# Shaping a minibinder against an Aureispira peroxiredoxin

The target is a thioredoxin-dependent peroxiredoxin from Aureispira.

Target sequence: MEIGDQLPAFSLRNQNNELITSQDWIGSPVVIYFYPSDYTRICTAQACSFRNRFNDFESLDVRIIGISHNSVASHRKFATEYQLPFDILSDEKDEVRQLFAVPKGVFGLLSGRVTYIFDAKGKLIKHYQADFKAKEHIVKALDVVKTLI

Starting binder: SRRILRRIEDLYLEMATTPDQELSNEQVGKNMDEITKLLKLISKENLRKIIRNLRRRIREYEKEGDPDSRKIVRYSRRMLRAAEKELRRQQ

Predicted starting complex, target first:
């Protein structure tokens, strides 16, 4: 994806098996972060960092969405254990990763750790890939969304 | 196959991103042993891709000089040696 691209239309199930539809996000900024897998140390640190700053995003009317290949059941367990207050969506077939053309990660074979920030009109205004960083994704996202107010 | 690749990535990232005081030599040894076993299940084509990406990463992060970058280089080199050894074994 490139800056200025439109938010792709898709639907995925969250950790509570609720159908979440991307077109419903138009009207407010959305931070979408793709991560490799539930429960790894760095993925857990990233999710917890978004949780710890959730009120900052919410006060700016910004939605946070996580997406990984893991099942709904895995996401429910993960979100419950770490008390995640935002949706994490199950992309088991990698269809949404393909829609975003998510760049490859550390070995060039699987999708990497990438955060996408869309404005209220659904236009991509920033993307940030850092496979080895957790907290920097949150810092970059906050820096960008603060410029939208 | 994707499951195997994901496991290899998870083991590598654990080493590369865990603070040194929280990552024992025993844990590093266990992770590298499992990576070595799993690499035997990876095709020559995918081993070549892994090797190319690790070499690029080492070049990029060697320039940075900070402690986090040096750790990424350290474990990228261990991973690279393991992948190169396995590619030679398969040839």
């Amino acid at each position: 994806m490139e800056i200025g691209d439109q938010l792709p239309a898709f639907s995925l199930r969250n950790q509570n098996n609720e159908l979440i539809t991307s077109q419903d996000w138009i009207g407010s900024p959305v931070v979408i972060y793709f991560y490799p897998s539930d429960y790894t140390r760095i993925c857990t640190a990233q999710a917890c960092s978004f949780r710890n700053r959730f009120n900052d995003f919410e006060s700016l009317d910004v939605r946070i969405i996580g997406i990984s290949h893991n099942s709904v059941a895995s996401h429910r367990k993960f979100a419950t254990e770490y008390q995640l207050p935002f949706d994490i969506l199950s992309d088991e077939k990698d269809e949404v990763r393909q829609l975003f053309a998510v760049p490859k990660g550390v070995f060039g074979l699987l999708s990497g750790r990438v955060t996408y920030i869309f404005d209220a009109k659904g236009k991509l205004i920033k993307h940030y890939q850092a496979d080895f960083k957790a907290k920097e994704h949150i810092v970059k996202a906050l820096d960008v969304v603060k410029t939208l107010i | 196959s994707r499951r195997i690749l994901r496991r290899i990535e998870d083991l590598y990232l654990e080493m590369a991103t865990t603070p040194d005081q929280e990552l024992s030599n025993e844990q590093v040894g266990k992770n590298m042993d499992e990576i070595t076993k799993l690499l035997k299940l990876i095709s020559k084509e995918n081993l070549r891709k892994i090797i190319r990406n690790l070499r690029r990463r080492i070049r990029e992060y060697e320039k940075e000089g900070d402690p986090d970058s040096r750790k990424i280089v350290r474990y990228s080199r261990r991973m690279l040696r393991a992948a190169e050894k396995e590619l030679r074994r398969q040839q």

Every structure and binding effect here comes from computation, and none from measurement.

## Helix 1 and the target's F107

Problem: The binder's Y12 rests on the target's V106, F107 and F132, and its T17 on I42 and F132. Would Y12M+T17W be preferred over the starting design?

Solution: No, the starting design is predicted to bind better. W17 keeps the threonine's partners, but M12 holds only F107, and the binder shifts. The tyrosine ring may be needed to span this hydrophobic patch, though the bulky tryptophan could also be responsible.

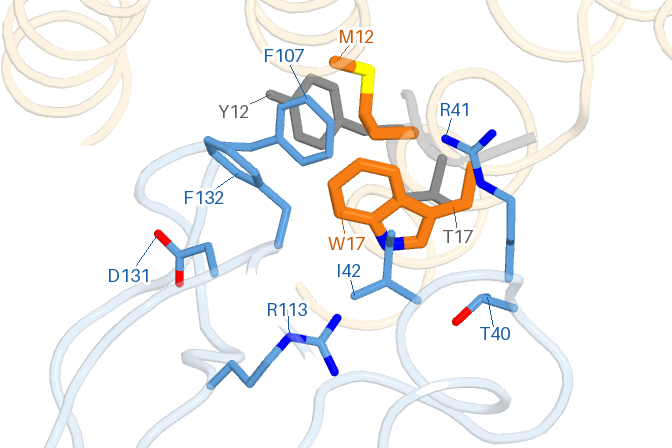
Y12M+T17W near the target's I42, F107 and F132, with the old binder overlaid on the new pose (old side chains gray, new orange, target residues blue). In every panel, a dashed line is a polar contact in that particular model; the description keeps to bonds found in a majority of the models.

Problem: The binder's I8 touches the target's F107, and I50, in helix 3, touches F107 and L109. A colleague expects I8L+I50Q to bind more poorly than the starting design. Do you agree?

Solution: The prediction backs your colleague by a wide margin, and no reliable pose emerges. A polar amide between two hydrophobic side chains is the likelier culprit, but neither change is tested alone.

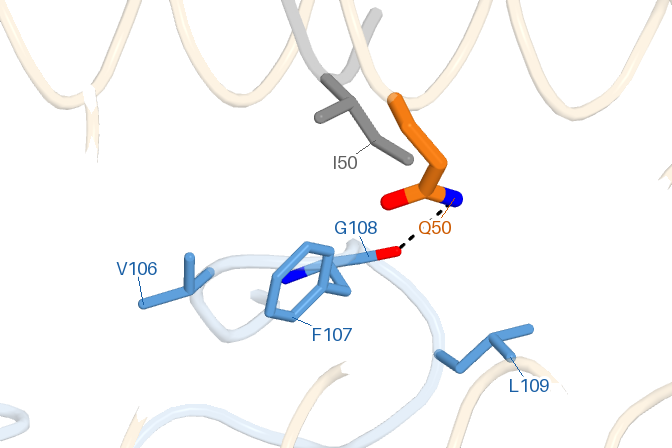
I50Q beside the target's F107 and L109.

Problem: I8M+D10E changes the binder's I8, against the target's F107, and D10, against T40. Relative to the starting design, is this variant tighter or looser?

Solution: Tighter, as modelled, so it becomes the current lead. E10 stays on T40, while M8 only grazes F107 and the binder's N53 loses a hydrogen bond to that residue's backbone. Glutamate suits a helix better than aspartate and reaches farther, but the contacts do not explain the gain.

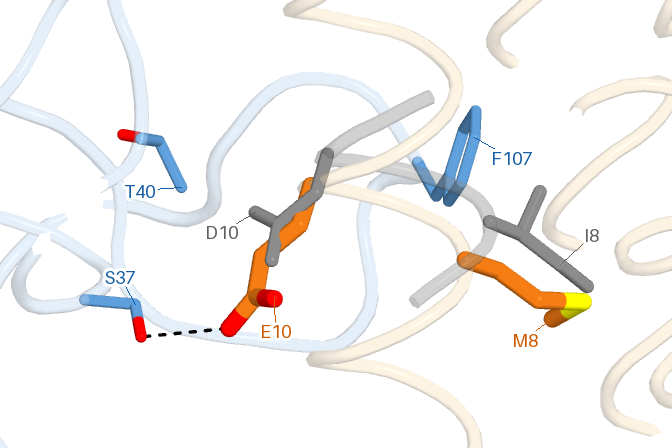
I8M+D10E with the target's S37, T40 and F107.

## The rim and the target's L109 and L110

Problem: The binder's D68 and Q90, both in helix 4, have no lasting contact with the target. Would ordering D68E+Q90R give you a better binder than the current lead?

Solution: No, the prediction is for an equivalent one, so the variant is set aside. E68 forms a salt bridge with the target's K133, and R90 stays unengaged. Water competes for exposed charges, which may be why the new pair adds so little.

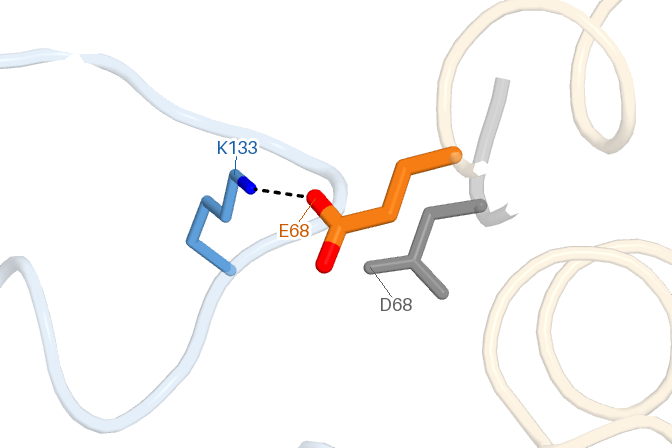
D68E and the target's K133.

Problem: The binder's E9 lies against the target's V106, F107 and L110. Would E9R be favored over the current lead for engaging the target?

Solution: No, the current lead is computed to bind better. R9 trades V106 for P36 and hydrogen-bonds to the backbone of S111, while the binder's R2 leaves L110 and its A16 and T17 leave F132. The longer, oppositely charged side chain seems to unsettle both ends of helix 1.

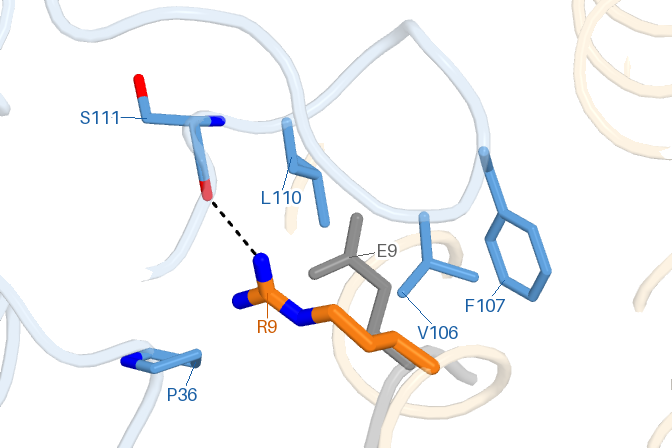
E9R among the target's P36, V106, F107, L110 and S111.

Problem: E9D+I72L alters the same glutamate along with the binder's I72, which touches the target's F132. Is a colleague right to expect poorer binding than with the current lead?

Solution: Yes, predicted binding is far poorer, with no dependable pose. Aspartate keeps the charge but pulls it nearer the backbone, perhaps leaving too little carbon chain to cover V106, F107 and L110. I72L may share the blame.

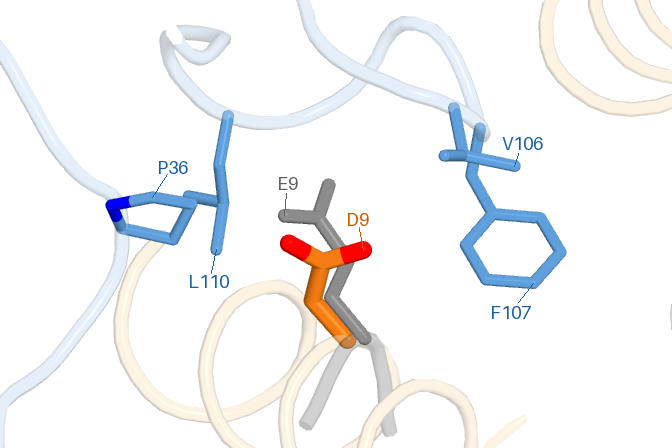
E9D near the target's V106, F107 and L110.

Problem: The binder's L5 sits on the target's L109 and L110. Is L5F tighter or looser than the current lead?

Solution: Neither; predicted affinity is about the same, and L5 stays. The phenylalanine meets the same leucines, suggesting that this spot accepts a larger hydrophobic group without rewarding it.

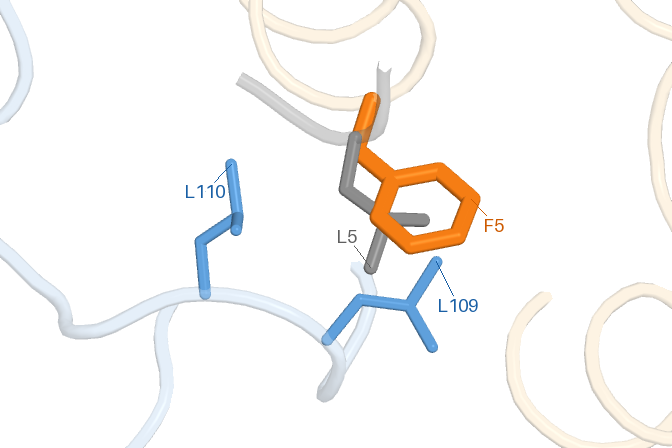
L5F against the target's L109 and L110.

Problem: The binder's K37, in helix 2, makes no regular contact with the target. Would ordering K37E get you a better binder?

Solution: No, a comparable one is expected, and the current lead stands. E37 is no more engaged than the lysine, so the reversed charge is probably too remote to matter.

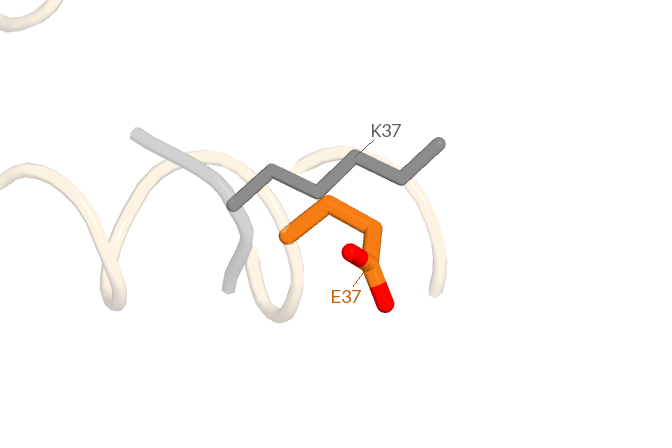
K37E, with no target residue near enough to draw.

Problem: The binder's N46, in helix 3, leans on the target's L109. Would N46R be preferable to the current lead?

Solution: No, the current lead is predicted to bind far better. R46 gives up L109 and merely brushes F107 and G108. The binder's R57 gains a salt bridge with D131 and its T18 a hydrogen bond to R41, but its R2 and L5 lose L110 and its E9 loses V106. A long, charged side chain here apparently disturbs packing that new polar contacts cannot replace.

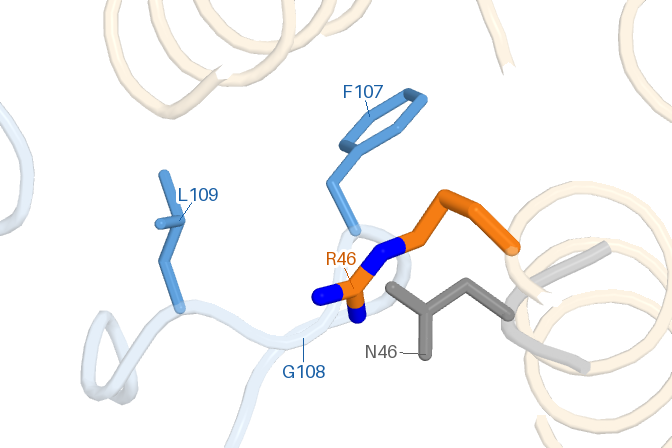
N46R beside the target's F107, G108 and L109.

## Around the target's F132, V106 and R41

Problem: The binder's L13 touches the target's V106 and F132, and T18, in the following loop, touches R41. Your colleague thinks L13Q+T18S binds more poorly than the current lead. What is your view?

Solution: The models agree, and the drop is large. Q13 keeps F132 and exchanges V106 for I42, while S18 lets go of R41. A polar amide among hydrophobic neighbors and the loss of threonine's methyl group could each contribute.

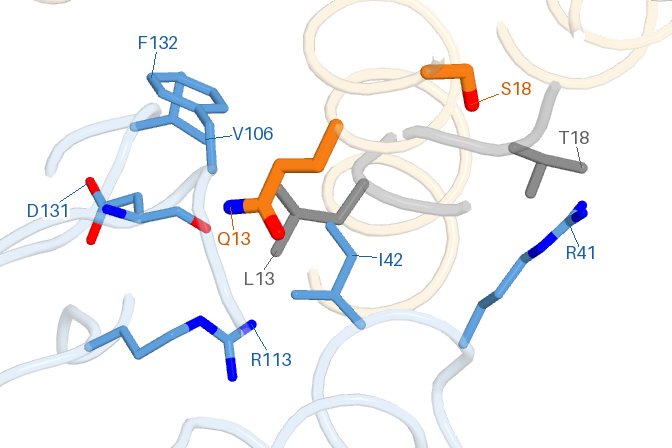
L13Q+T18S near the target's R41, I42, V106 and F132.

Problem: The binder's R57, in helix 3, lies on the target's V106 and F132 and hydrogen-bonds to the V106 backbone. Compared with the current lead, is R57I tighter or looser?

Solution: It is predicted to be tighter and takes over as the current lead. I57 gives up the hydrogen bond but keeps both partners. A compact hydrophobic side chain plausibly supplies the packing without the cost of drawing a charge out of water.

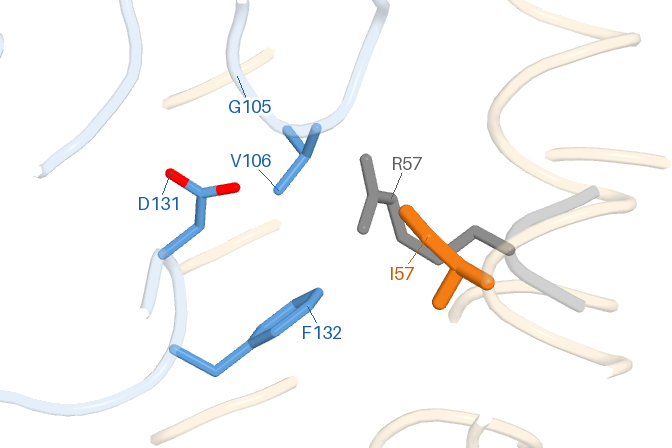
R57I with the target's V106 and F132.

Problem: The binder's Y61 and I72 both press on the target's F132. Would ordering Y61L+I72L improve on the current lead?

Solution: No, the computed result is a much worse binder. Both leucines still reach F132, but the binder's A16 and T17 lose it, and its E9 loses V106. New backbone hydrogen bonds at the target's R41 and G105 do not compensate. The pocket for F132 seems to depend on shape as well as hydrophobicity, though either change could be at fault.

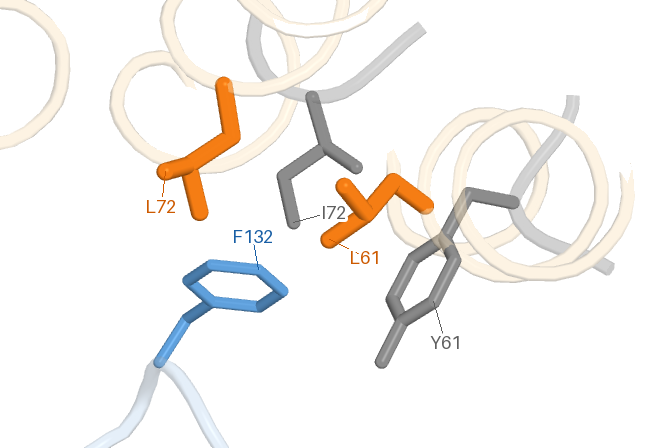
Y61L+I72L around the target's F132.

Problem: The binder's E22, in a loop, forms a salt bridge with the target's R41. Its N53, in helix 3, touches F107 and, in the current lead, hydrogen-bonds to that residue's backbone. Would E22P+N53P engage the target better?

Solution: No, it is predicted to bind far more weakly, and no trustworthy pose is found. Proline can supply neither polar interaction, and at position 53 it probably distorts the helix too.

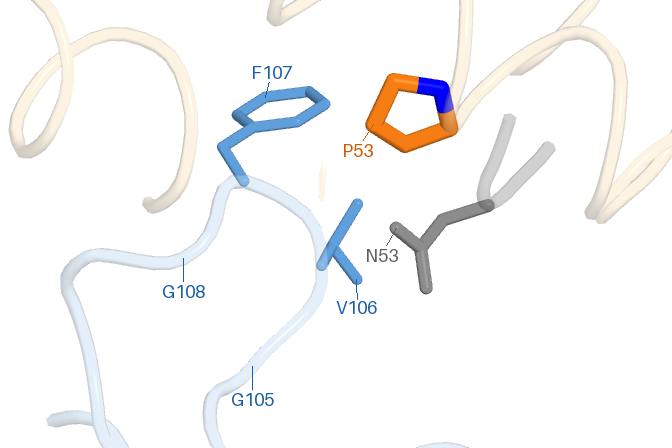
N53P next to the target's G105, V106, F107 and G108.

Problem: N53L+I72Y replaces the binder's N53, at the target's F107, and I72, at F132. Is your colleague correct to expect poorer binding than with the current lead?

Solution: Yes, much poorer by prediction, and the pose is too uncertain to read. Leucine cannot hydrogen-bond through its side chain, and tyrosine may crowd F132, but their effects cannot be separated.

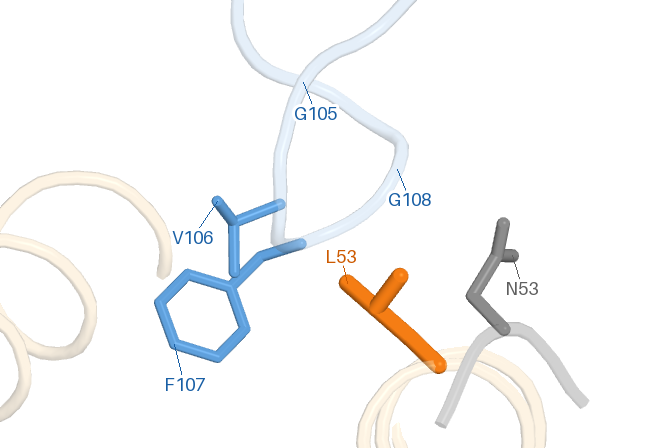
N53L near the target's V106, F107 and G108.

Problem: In the current lead, the binder's L13 touches the target's F132, and its E22 pairs with R41. Does L13W+E22D make for a tighter or a looser binder?

Solution: Far looser, as modelled. W13 spreads over I42, V106, D131 and F132, yet the binder's A16 and T17 lose F132, and D22 scarcely reaches R41. The large ring may displace its neighbors, and aspartate may be too short for the salt bridge.

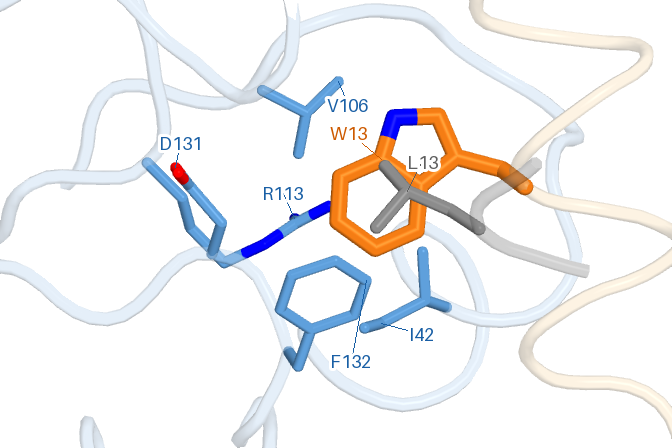
L13W among the target's I42, V106, D131 and F132.

## Helix 3 and the target's L109

Problem: The binder's K49 rests on the target's L109, while its E62 has no persistent target contact. Would ordering K49I+E62S give you a better binder?

Solution: Yes, a better one is predicted, and it becomes the current lead. I49 covers G108 as well as L109, and S62 remains unengaged. Replacing a charge with a hydrophobic group beside L109 is the likelier source of the gain, although E62S is not tested separately.

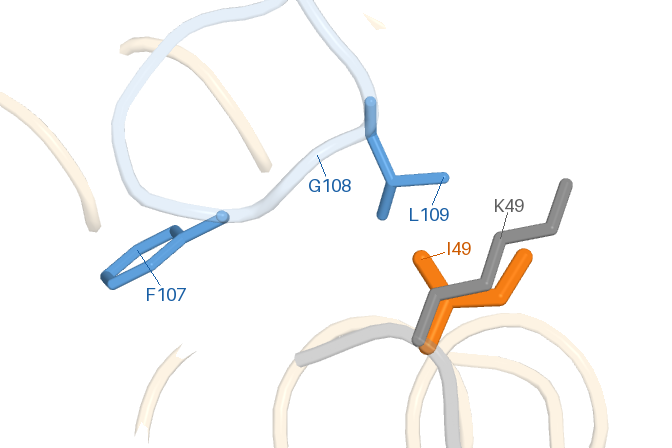
K49I beside the target's F107, G108 and L109.

## The whole interface

The best design carries I8M+D10E+K49I+R57I+E62S and is predicted to bind far better than the start. In its confidently modelled interface, the binder's E10 also hydrogen-bonds to the target's S37.

Final binder: SRRILRRMEELYLEMATTPDQELSNEQVGKNMDEITKLLKLISKENLRIIIRNLRRIIREYSKEGDPDSRKIVRYSRRMLRAAEKELRRQQ

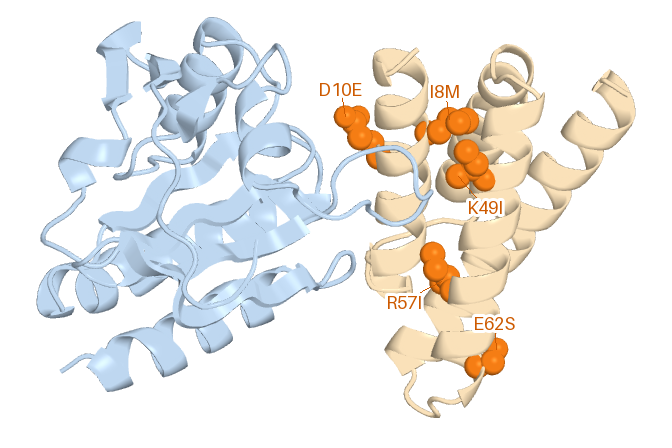
The final complex, with the target pale blue, the binder pale orange and the changed side chains as orange spheres.

The predictions favor close hydrophobic cover for the target's V106, F107, L109, L110 and F132. On the binder, that means isoleucine at 57 and probably at 49 and 50, with leucine or phenylalanine at 5. Around F132 they favor keeping Y12, L13, Y61 and I72, although these are only changed in pairs. The unvaried L54 and M79 add packing on F107.

The favored polar residues are glutamate at 9, asparagine at 46 and, on paired evidence, N53, E10 near the target's T40, and T18 and E22 at its R41. The binder's R2 keeps its salt bridge with the target's D94.

The predictions argue against arginine at 9 or 46 and, less directly, against glutamine in the hydrophobic patch, proline in helix 3, added bulk around F132 and shorter acids at 9 or 22. They give little reward for changing charges away from the core, and none for new polar contacts that come at the expense of its packing.